The target, a glycosyl transferase from Eubacteriales (possibly one domain of it): MQIKLFHKSQKELANAINTVIDQYYNDEIDEVVLKRLIFSLVKNNESKVFKDKNFTTIIKQRCGKRRLELLEKIIINEDRRCDQ

The starting nanobody: EVQLQASGGGLVQAGGSLRLSCAASGRTSSLRAAAWFRQAPGKEREFVTAILLSGSATSYTDSVKGRFTISRDNAKNTVYLEMNSLKPEDTAVYYCATSTDALAIKRGPDGPSVYWGQGTQVTVSS

Here is the predicted structure of the unmutated complex.
């Protein structure tokens, strides 16, 4: 699955994150693909995800509580690759 | 540039508790995550726990789950590690780390943009 890696706005980024998470909840992608796509989106758009030790307001508002909790867990969880 | 000062280590009996602190100074506004690592004699430095500074999400290595708790106080630029039910196997030098890249914090010494404090010794006697 290919996705747009760089987004010009926080709104576009939030929509991309939500699409990936919703695909996971709908069993369209597995956890490995979910983690890879989320890491890619966050890595390539860091300044639109975070501001001053917080998520940006747009990310918080558009992702919603449930998706934001999953996003946080993916970001902070294991950085080990499947090829361990 | 970020400087980290870890403190709170010491000698305790097995089953005891300690609280470690890690105070950050310098350019702290862009920090995204913090972690604790430890290094026992003759072993490589290993991941213990991490916290995302923008929220409450945490990660723990399996051997400390339920016994250790990481927390943060962003107003004081300080991260804490509460260690309960300590075991002799927890004996190590504990290092705090922080990063401007939330995705890099768990990679340890090789992570880019990771700042390290001086270690604080924790010794757990049987």
């Amino acid at each position: 699955m290919q996705i747009k890696l760089f987004h010009k706005s926080q709104k576009e980024l939030a929509n991309a994150i939500n699409t990936v998470i919703d695909q996971y909840y709908n069993d369209e992608i597995d956890e490995v693909v979910l983690k890879r796509l989320i890491f890619s989106l966050v890595k390539n758009n860091e300044s639109k995800v975070f501001k001053d030790k917080n998520f940006t307001t747009i990310i918080k508002q558009r992702c919603g509580k449930r998706r934001l909790e999953l996003l946080e867990k993916i970001i902070i969880n294991e950085d080990r690759r499947c090829d361990q | 540039e970020v400087q980290l000062q870890a403190s709170g280590g010491g000698l305790v009996q097995a089953g005891g508790s300690l609280r470690l602190s890690c105070a950050a100074s310098g350019r702290t506004s862009s920090l995204r995550a913090a972690a604790w690592f430890r290094q026992a004699p003759g072993k490589e430095r290993e991941f213990v726990t991490a916290i995302l500074l923008s929220g409450s999400a945490t990660s723990y290595t399996d051997s400390v789950k339920g016994r250790f708790t990481i927390s943060r106080d962003n107003a004081k630029n300080t991260v804490y590690l509460e260690m309960n039910s300590l075991k002799p196997e927890d004996t190590a030098v504990y290092y705090c780390a922080t990063s401007t890249d939330a995705l890099a914090i768990k990679r340890g010494p090789d992570g880019p943009s990771v700042y390290w404090g001086q270690g604080t010794q924790v010794t757990v006697s049987s």

The site takes in the target's helical residues Phe39, Val42, Lys43 and Glu72 through Ile76, plus Phe50, Asp52 through Phe55 and Asn77 through Asp79 in loops. Numbering is sequential along each chain, with no antibody scheme. All structures here are computer models, and the effects on binding are predicted from them, not measured. Each step mutates the working design, meaning the best binder so far.

Step 1 introduces Asp110Asn into CDR3, and predicted affinity is about the same. Neither residue holds a steady contact with the target, so removing the charge plausibly has little to act on. The starting sequence remains the working design.

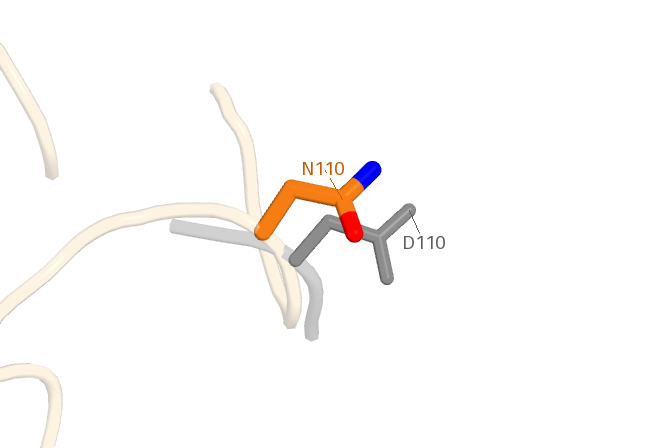
Asp110Asn, with the old side chain gray and the new one orange; target residues, blue in these close-ups, are too distant to appear. Throughout, dashed lines are the polar contacts of just the one model drawn; the text goes by what most predictions agree on, which may be fewer bonds.

In step 2, the binder with Ile105Trp is predicted to underperform the working design. This CDR3 isoleucine only grazes the target's Ile76, and the variant cannot be placed reliably. The much larger indole may not fit here, and the mutation is dropped.

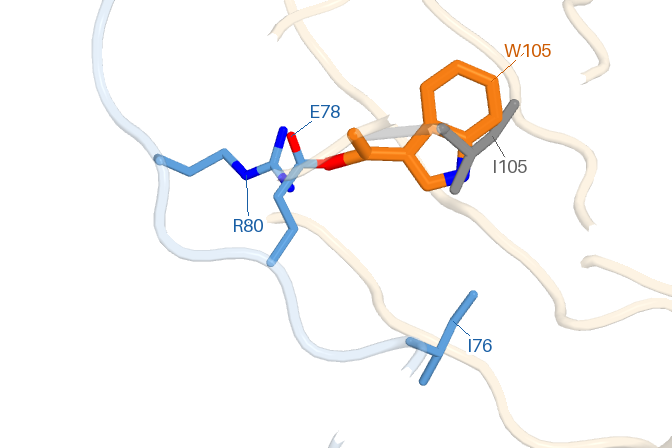
Ile105Trp near the target's Ile76, Glu78 and Arg80.

Step 3 pairs Ala57Glu with Lys106Leu, and the computed outcome is a loss. Ala57 in CDR2 rests against the target's Glu72, and Lys106 in CDR3 against its Asn77 and Asp79. No dependable pose emerges. Adding an acid beside Glu72 or removing a positive charge beside Asp79 could each be costly, and neither mutation is kept.

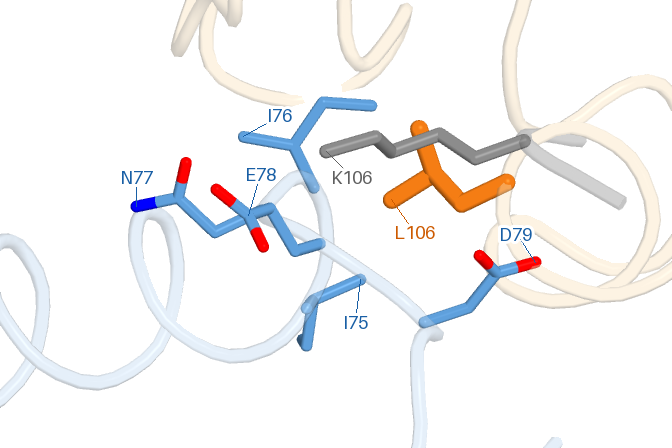
Lys106Leu laid onto the earlier pose, beside target residues Ile76, Asn77 and Asp79.

Step 4, Leu31Trp with Ala57Lys, gives a variant predicted to be a weaker binder. Leu31 in CDR1 just brushes the target's Lys53. A lysine at 57 might complement the target's Glu72, but the model finds no convincing complex. Either larger side chain could be responsible, and both are discarded.

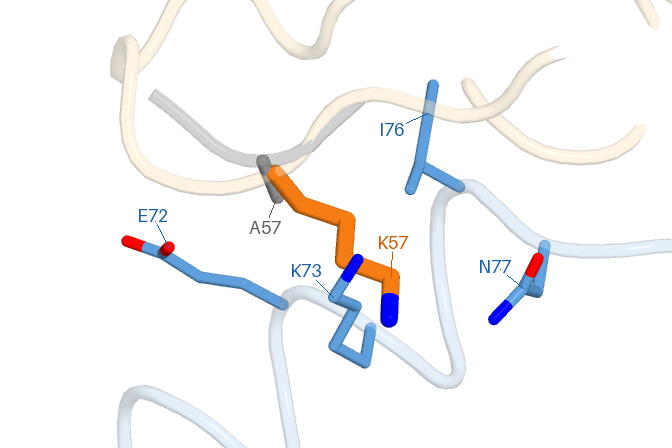
Ala57Lys laid onto the earlier pose, near the target's Glu72, Lys73 and Ile76.

Applied in step 5, Gly55Lys is predicted to disfavor binding. This CDR2 glycine lightly touches the target's Glu72, and the lysine variant has no reliable pose despite the opposite charges. The loop may need glycine's small size or backbone freedom, so Gly55 stays.

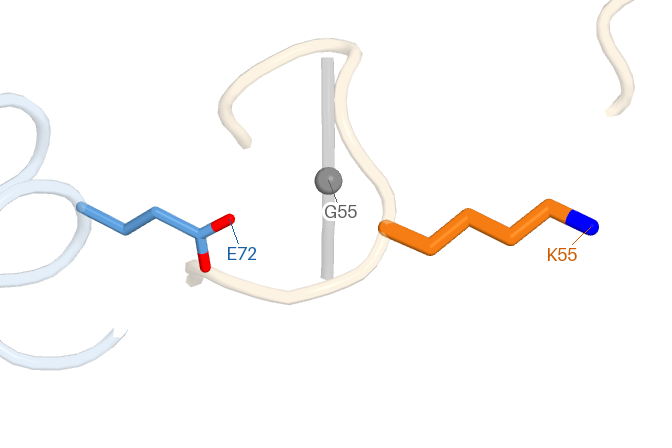
Gly55Lys laid onto the earlier pose, next to the target's Glu72.

Following Leu103Ile and Lys106Leu in step 6, the binder is expected to bind more weakly. Leu103 in CDR3 sits against the target's Phe39, Val42, Lys43 and Ile75, a largely hydrophobic patch. The variant's placement is uncertain. Isoleucine branches closer to the backbone and may fit less well, but the contacts of Lys106 are also at stake. Neither mutation is retained.

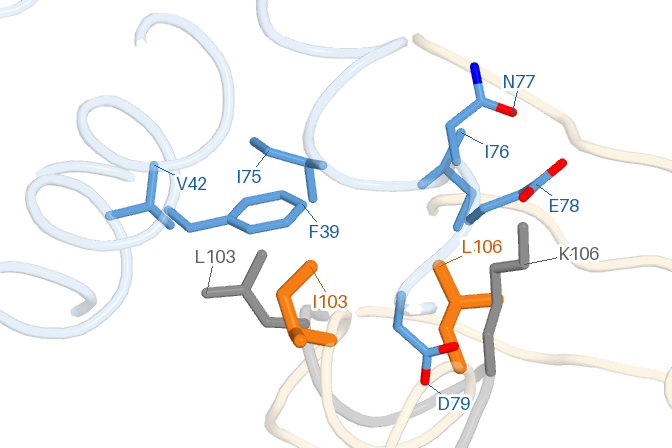
Leu103Ile and Lys106Leu laid onto the earlier pose, with the target's Phe39, Val42, Ile75 and Asp79.

Step 7 introduces Arg107Ala, and predicted affinity is essentially conserved. The CDR3 arginine has no persistent target contact in this design, while the alanine settles against the target's Arg80. That contact apparently adds little, and the working design is unchanged.

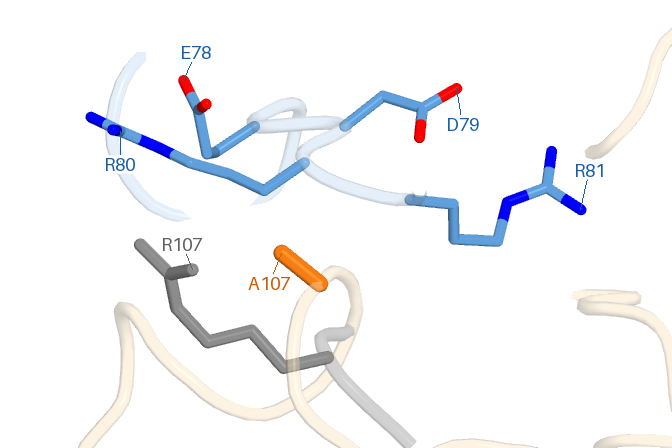
Arg107Ala beside target residues Glu78 through Arg81.

In step 8, the binder with Leu103Trp is predicted to outbind the working design. Tryptophan keeps leucine's contacts with the target's Phe39, Val42, Lys43 and Ile75 and reaches Glu78 too, so its broad ring probably covers the patch more fully. The binder's Asp101 also gains a salt bridge with the target's Lys43. In exchange, binder Arg32 loses its salt bridge to target Glu46, and binder Ala102 leaves target Phe50. Trp103 is carried forward.

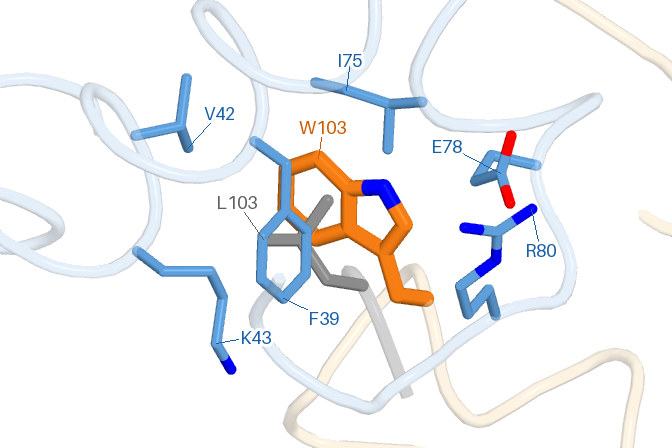
Leu103Trp among the target's Phe39, Val42, Lys43, Ile75 and Glu78.

For Ser29Arg in step 9, the computed outcome against this new working design is a loss. Both serine and arginine at this CDR1 position only skim the target's Asp52 and Lys53, with no salt bridge, while the binder's Trp103 picks up the target's Ile74. These contacts do not explain the decline. Ser29 stays.

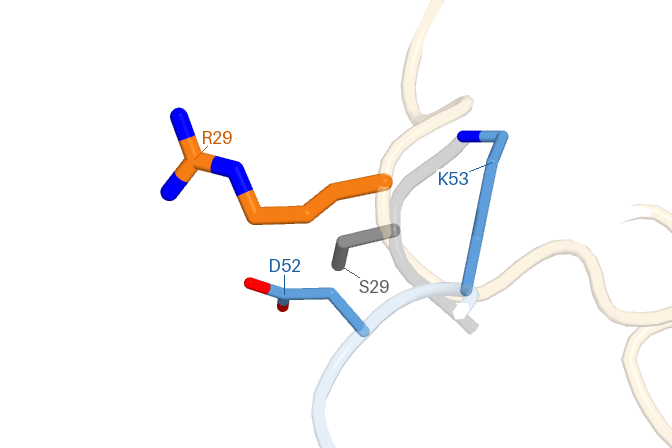
Ser29Arg near the target's Asp52 and Lys53.

Step 10, Thr58Leu, gives a variant predicted to be a much weaker binder. Thr58 in CDR2 has only glancing contact with the target's Ile76 and Asn77, yet the variant yields no trustworthy pose. Threonine favors extended backbone and may support the shape of CDR2, so the effect could be indirect. The mutation is dropped.

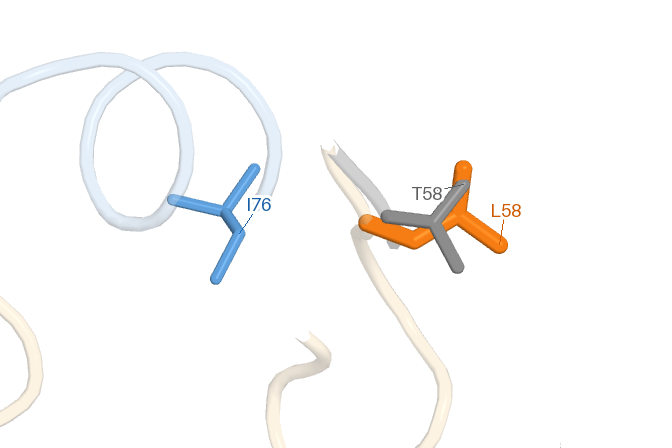
Thr58Leu laid onto the earlier pose, near the target's Ile76.

Applied together in step 11, Leu53Phe and Ala57Trp are predicted to strongly disfavor binding. The binder's Leu53 lies against the target's Lys53, and its Ala57 against Glu72. With both rings added to CDR2, no clear binding mode remains. Crowding at 57 is plausible, but this pair cannot tell us what Phe53 does alone. Both are set aside.

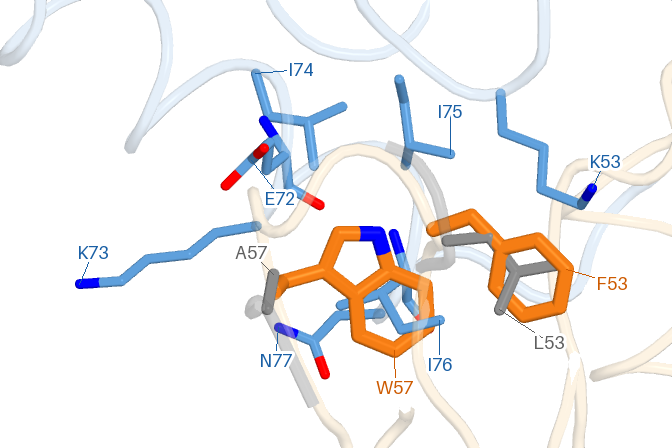
Leu53Phe and Ala57Trp laid onto the earlier pose, with the target's Lys53, Glu72 and Ile76.

Following Ala57Pro in step 12, the binder is expected to bind far more weakly. The alanine's contact with the target's Glu72 gives way to an uncertain pose. Proline removes the backbone NH and restricts the loop. Together with the other replacements at 57, this suggests a need for a small residue with an ordinary backbone. Ala57 stays.

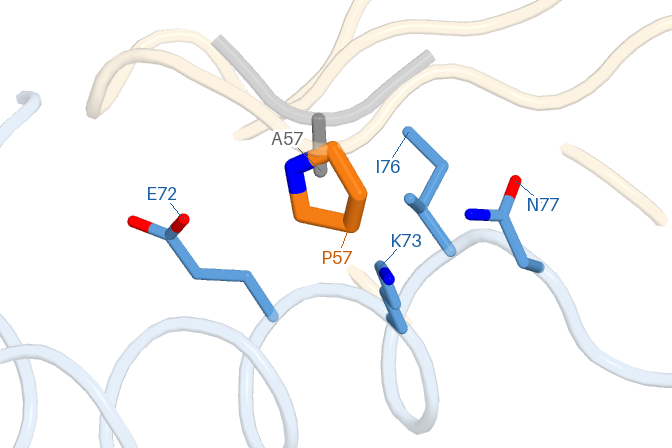
Ala57Pro near the target's Glu72, Lys73, Ile76 and Asn77.

Step 13 introduces Thr28Trp, and predicted affinity is severely compromised. Thr28 in CDR1 makes a backbone hydrogen bond with the target's Lys53, and the variant cannot be positioned with confidence. Tryptophan could in principle make the same bond, so its bulk or its effect on the loop is the likelier problem. It is not kept.

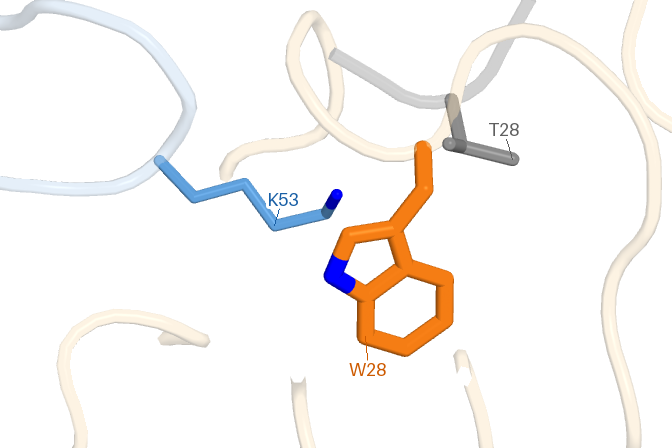
Thr28Trp laid onto the earlier pose, beside the target's Lys53.

In step 14, the binder with Arg107Asn is predicted to underperform the working design. With Trp103 present, Arg107 now leans on the target's Asp79 and Arg81, despite sharing the latter's charge. Asparagine would relieve that repulsion, but gives no reliable pose. Alanine was tolerated earlier, so the arginine may matter only in this background, or asparagine may suit the loop poorly. Arg107 stays.

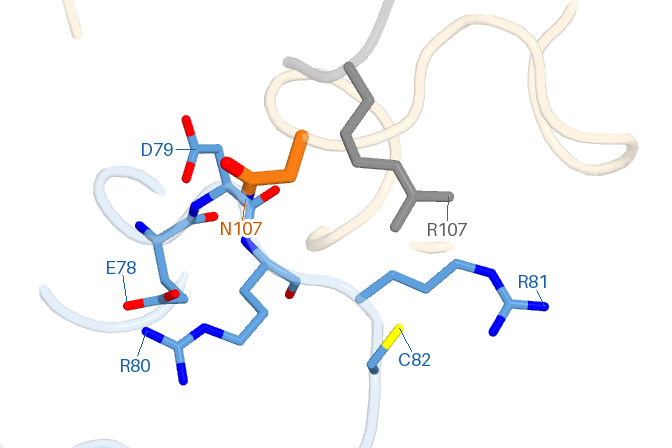
Arg107Asn laid onto the earlier pose, near the target's Asp79, Arg80 and Arg81.

Step 15 combines Arg32Val with Lys106Asn, and the computed outcome is a large loss. Arg32 in CDR1 lies against the target's Phe50, while Lys106 by now only brushes the target's Ile76 and Asn77. The variant has no credible pose. Both mutations shorten a side chain and remove a positive charge, so either could matter, and both are dropped.

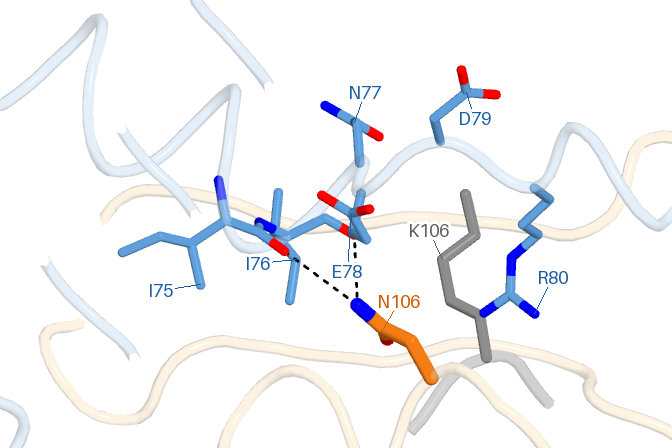
Lys106Asn beside target residues Ile75 through Arg80.

Step 16, Arg32Ala alone, gives a variant predicted to be a far weaker binder, again without a dependable pose. Arginine's long chain and flat, charged tip suit an aromatic neighbor such as the target's Phe50. Neither alanine nor valine offers that reach, which could account for both results. Arg32 is retained.

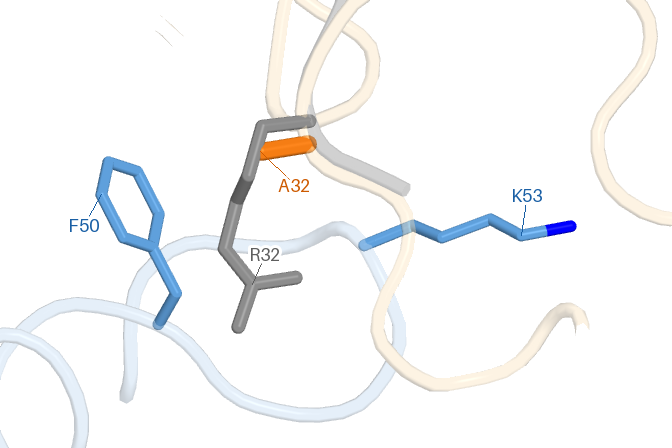
Arg32Ala near the target's Phe50 and Lys53.

Applied in step 17, Ser54Ala is predicted to strongly favor binding. Like serine, the CDR2 alanine nestles against the target's Phe50, Asn54 and Phe55, and a methyl probably suits those aromatic rings better than a hydroxyl that is costly to bury. The backbone hydrogen bond from this position to the target's Lys53 is not seen in this model, but the binder's Ser56 and Ala57 gain backbone hydrogen bonds to the target's Glu72. Ala54 joins Trp103 in the working design.

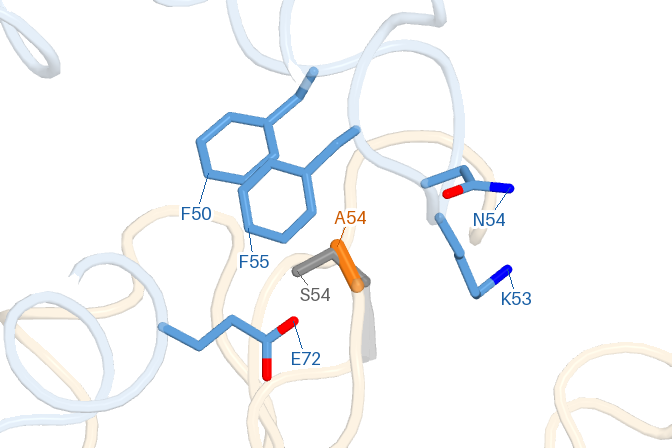
Ser54Ala among the target's Phe50, Lys53, Asn54, Phe55 and Glu72.

Following Asp101Ser and Ile105Leu in step 18, the binder is expected to bind more weakly. Ser101 gives up the salt bridge to the target's Lys43 and merely grazes Glu46, while Leu105 loses the light contact with the target's Ile76. New packing, of binder Leu52 on target Phe50 and binder Ala57 and Ser59 on target Ile76, does not compensate. The salt bridge is the likelier cause, though it is not tested alone. Neither mutation is kept.

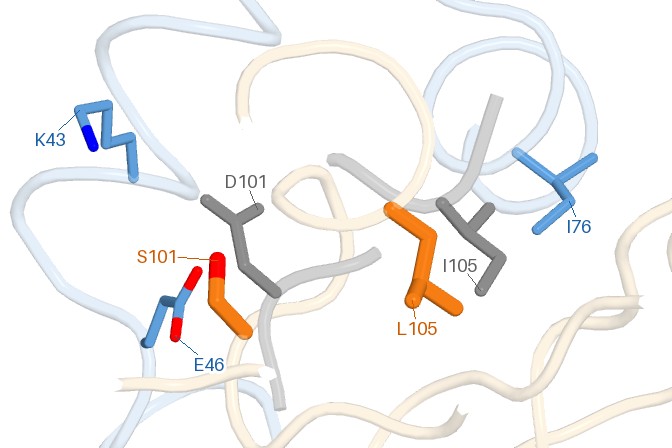
Asp101Ser and Ile105Leu with the target's Lys43, Glu46 and Ile76.

Step 19 introduces Leu53Trp with Asp110Asn, and predicted affinity is improved. Trp53 takes over leucine's contact with the target's Lys53, offering a broad aromatic face to the lysine. The binder's Ala57 gains contact with the target's Ile76, while its Thr28 loses the hydrogen bond to Lys53. Asn110 stays clear of the target and made little difference in step 1, which points to Trp53, although that test used an earlier background. Both mutations are carried forward.

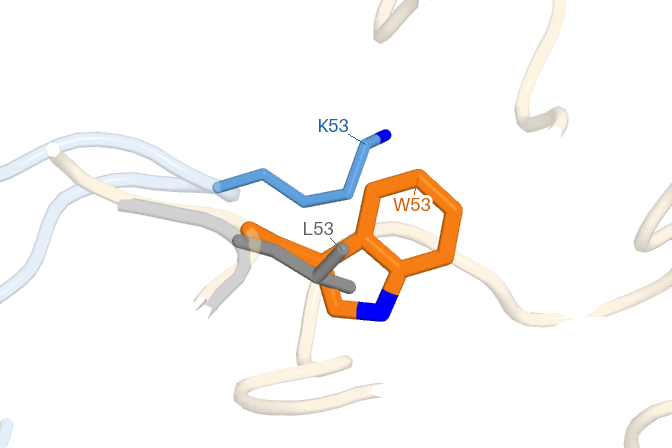
Leu53Trp against the target's Lys53.

The best design overall carries Leu53Trp, Ser54Ala, Leu103Trp and Asp110Asn. It has a confidently modelled interface and is predicted to bind far better than the start.

Its sequence: EVQLQASGGGLVQAGGSLRLSCAASGRTSSLRAAAWFRQAPGKEREFVTAILWAGSATSYTDSVKGRFTISRDNAKNTVYLEMNSLKPEDTAVYYCATSTDAWAIKRGPNGPSVYWGQGTQVTVSS

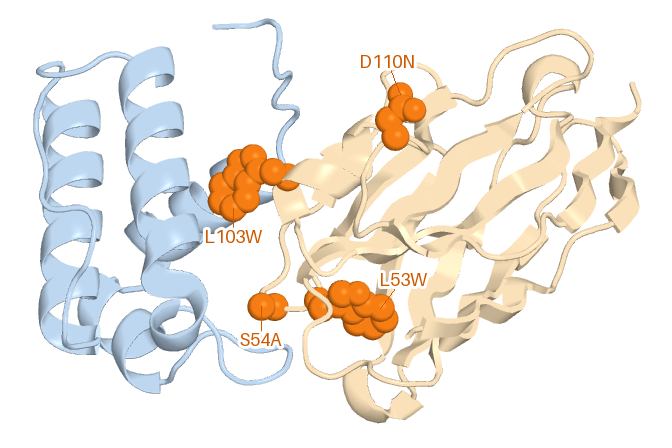
The final complex, with the target pale blue, the binder pale orange and the mutated side chains as orange spheres.

For this target, the predictions favor a large aromatic at binder position 103, covering the target's Phe39, Val42, Lys43 and Ile75, and probably an acid at 101 to pair with Lys43. They favor a small nonpolar residue at 54 against the target's Phe50 and Phe55, where the final model again shows the backbone hydrogen bond to Lys53. That lysine appears to welcome a tryptophan at binder position 53, and is also met by the framework's Asn74 and Asn77. The binder's Arg32 is worth keeping for its length against Phe50, and it ends up hydrogen bonded to the backbone of the target's Asp52.

Along the target's Glu72 to Ile76 helix, the models favor a compact CDR2, with Ala50, Leu52, Ala57 and Ser59 supplying the packing and the backbone of Ser56 and Ala57 bonding to Glu72. The binder's Lys106, which bonds to the backbone of the target's Ile76, is probably best left alone, though it is only ever mutated alongside another position. The predictions argue against proline and probably bulk at 57, short side chains at 32, tryptophan at 28 or 105, arginine at 29, lysine at 55, leucine at 58 and asparagine at 107. Several of these positions hardly contact the target, so a light touch in the model does not mean a residue is free to change.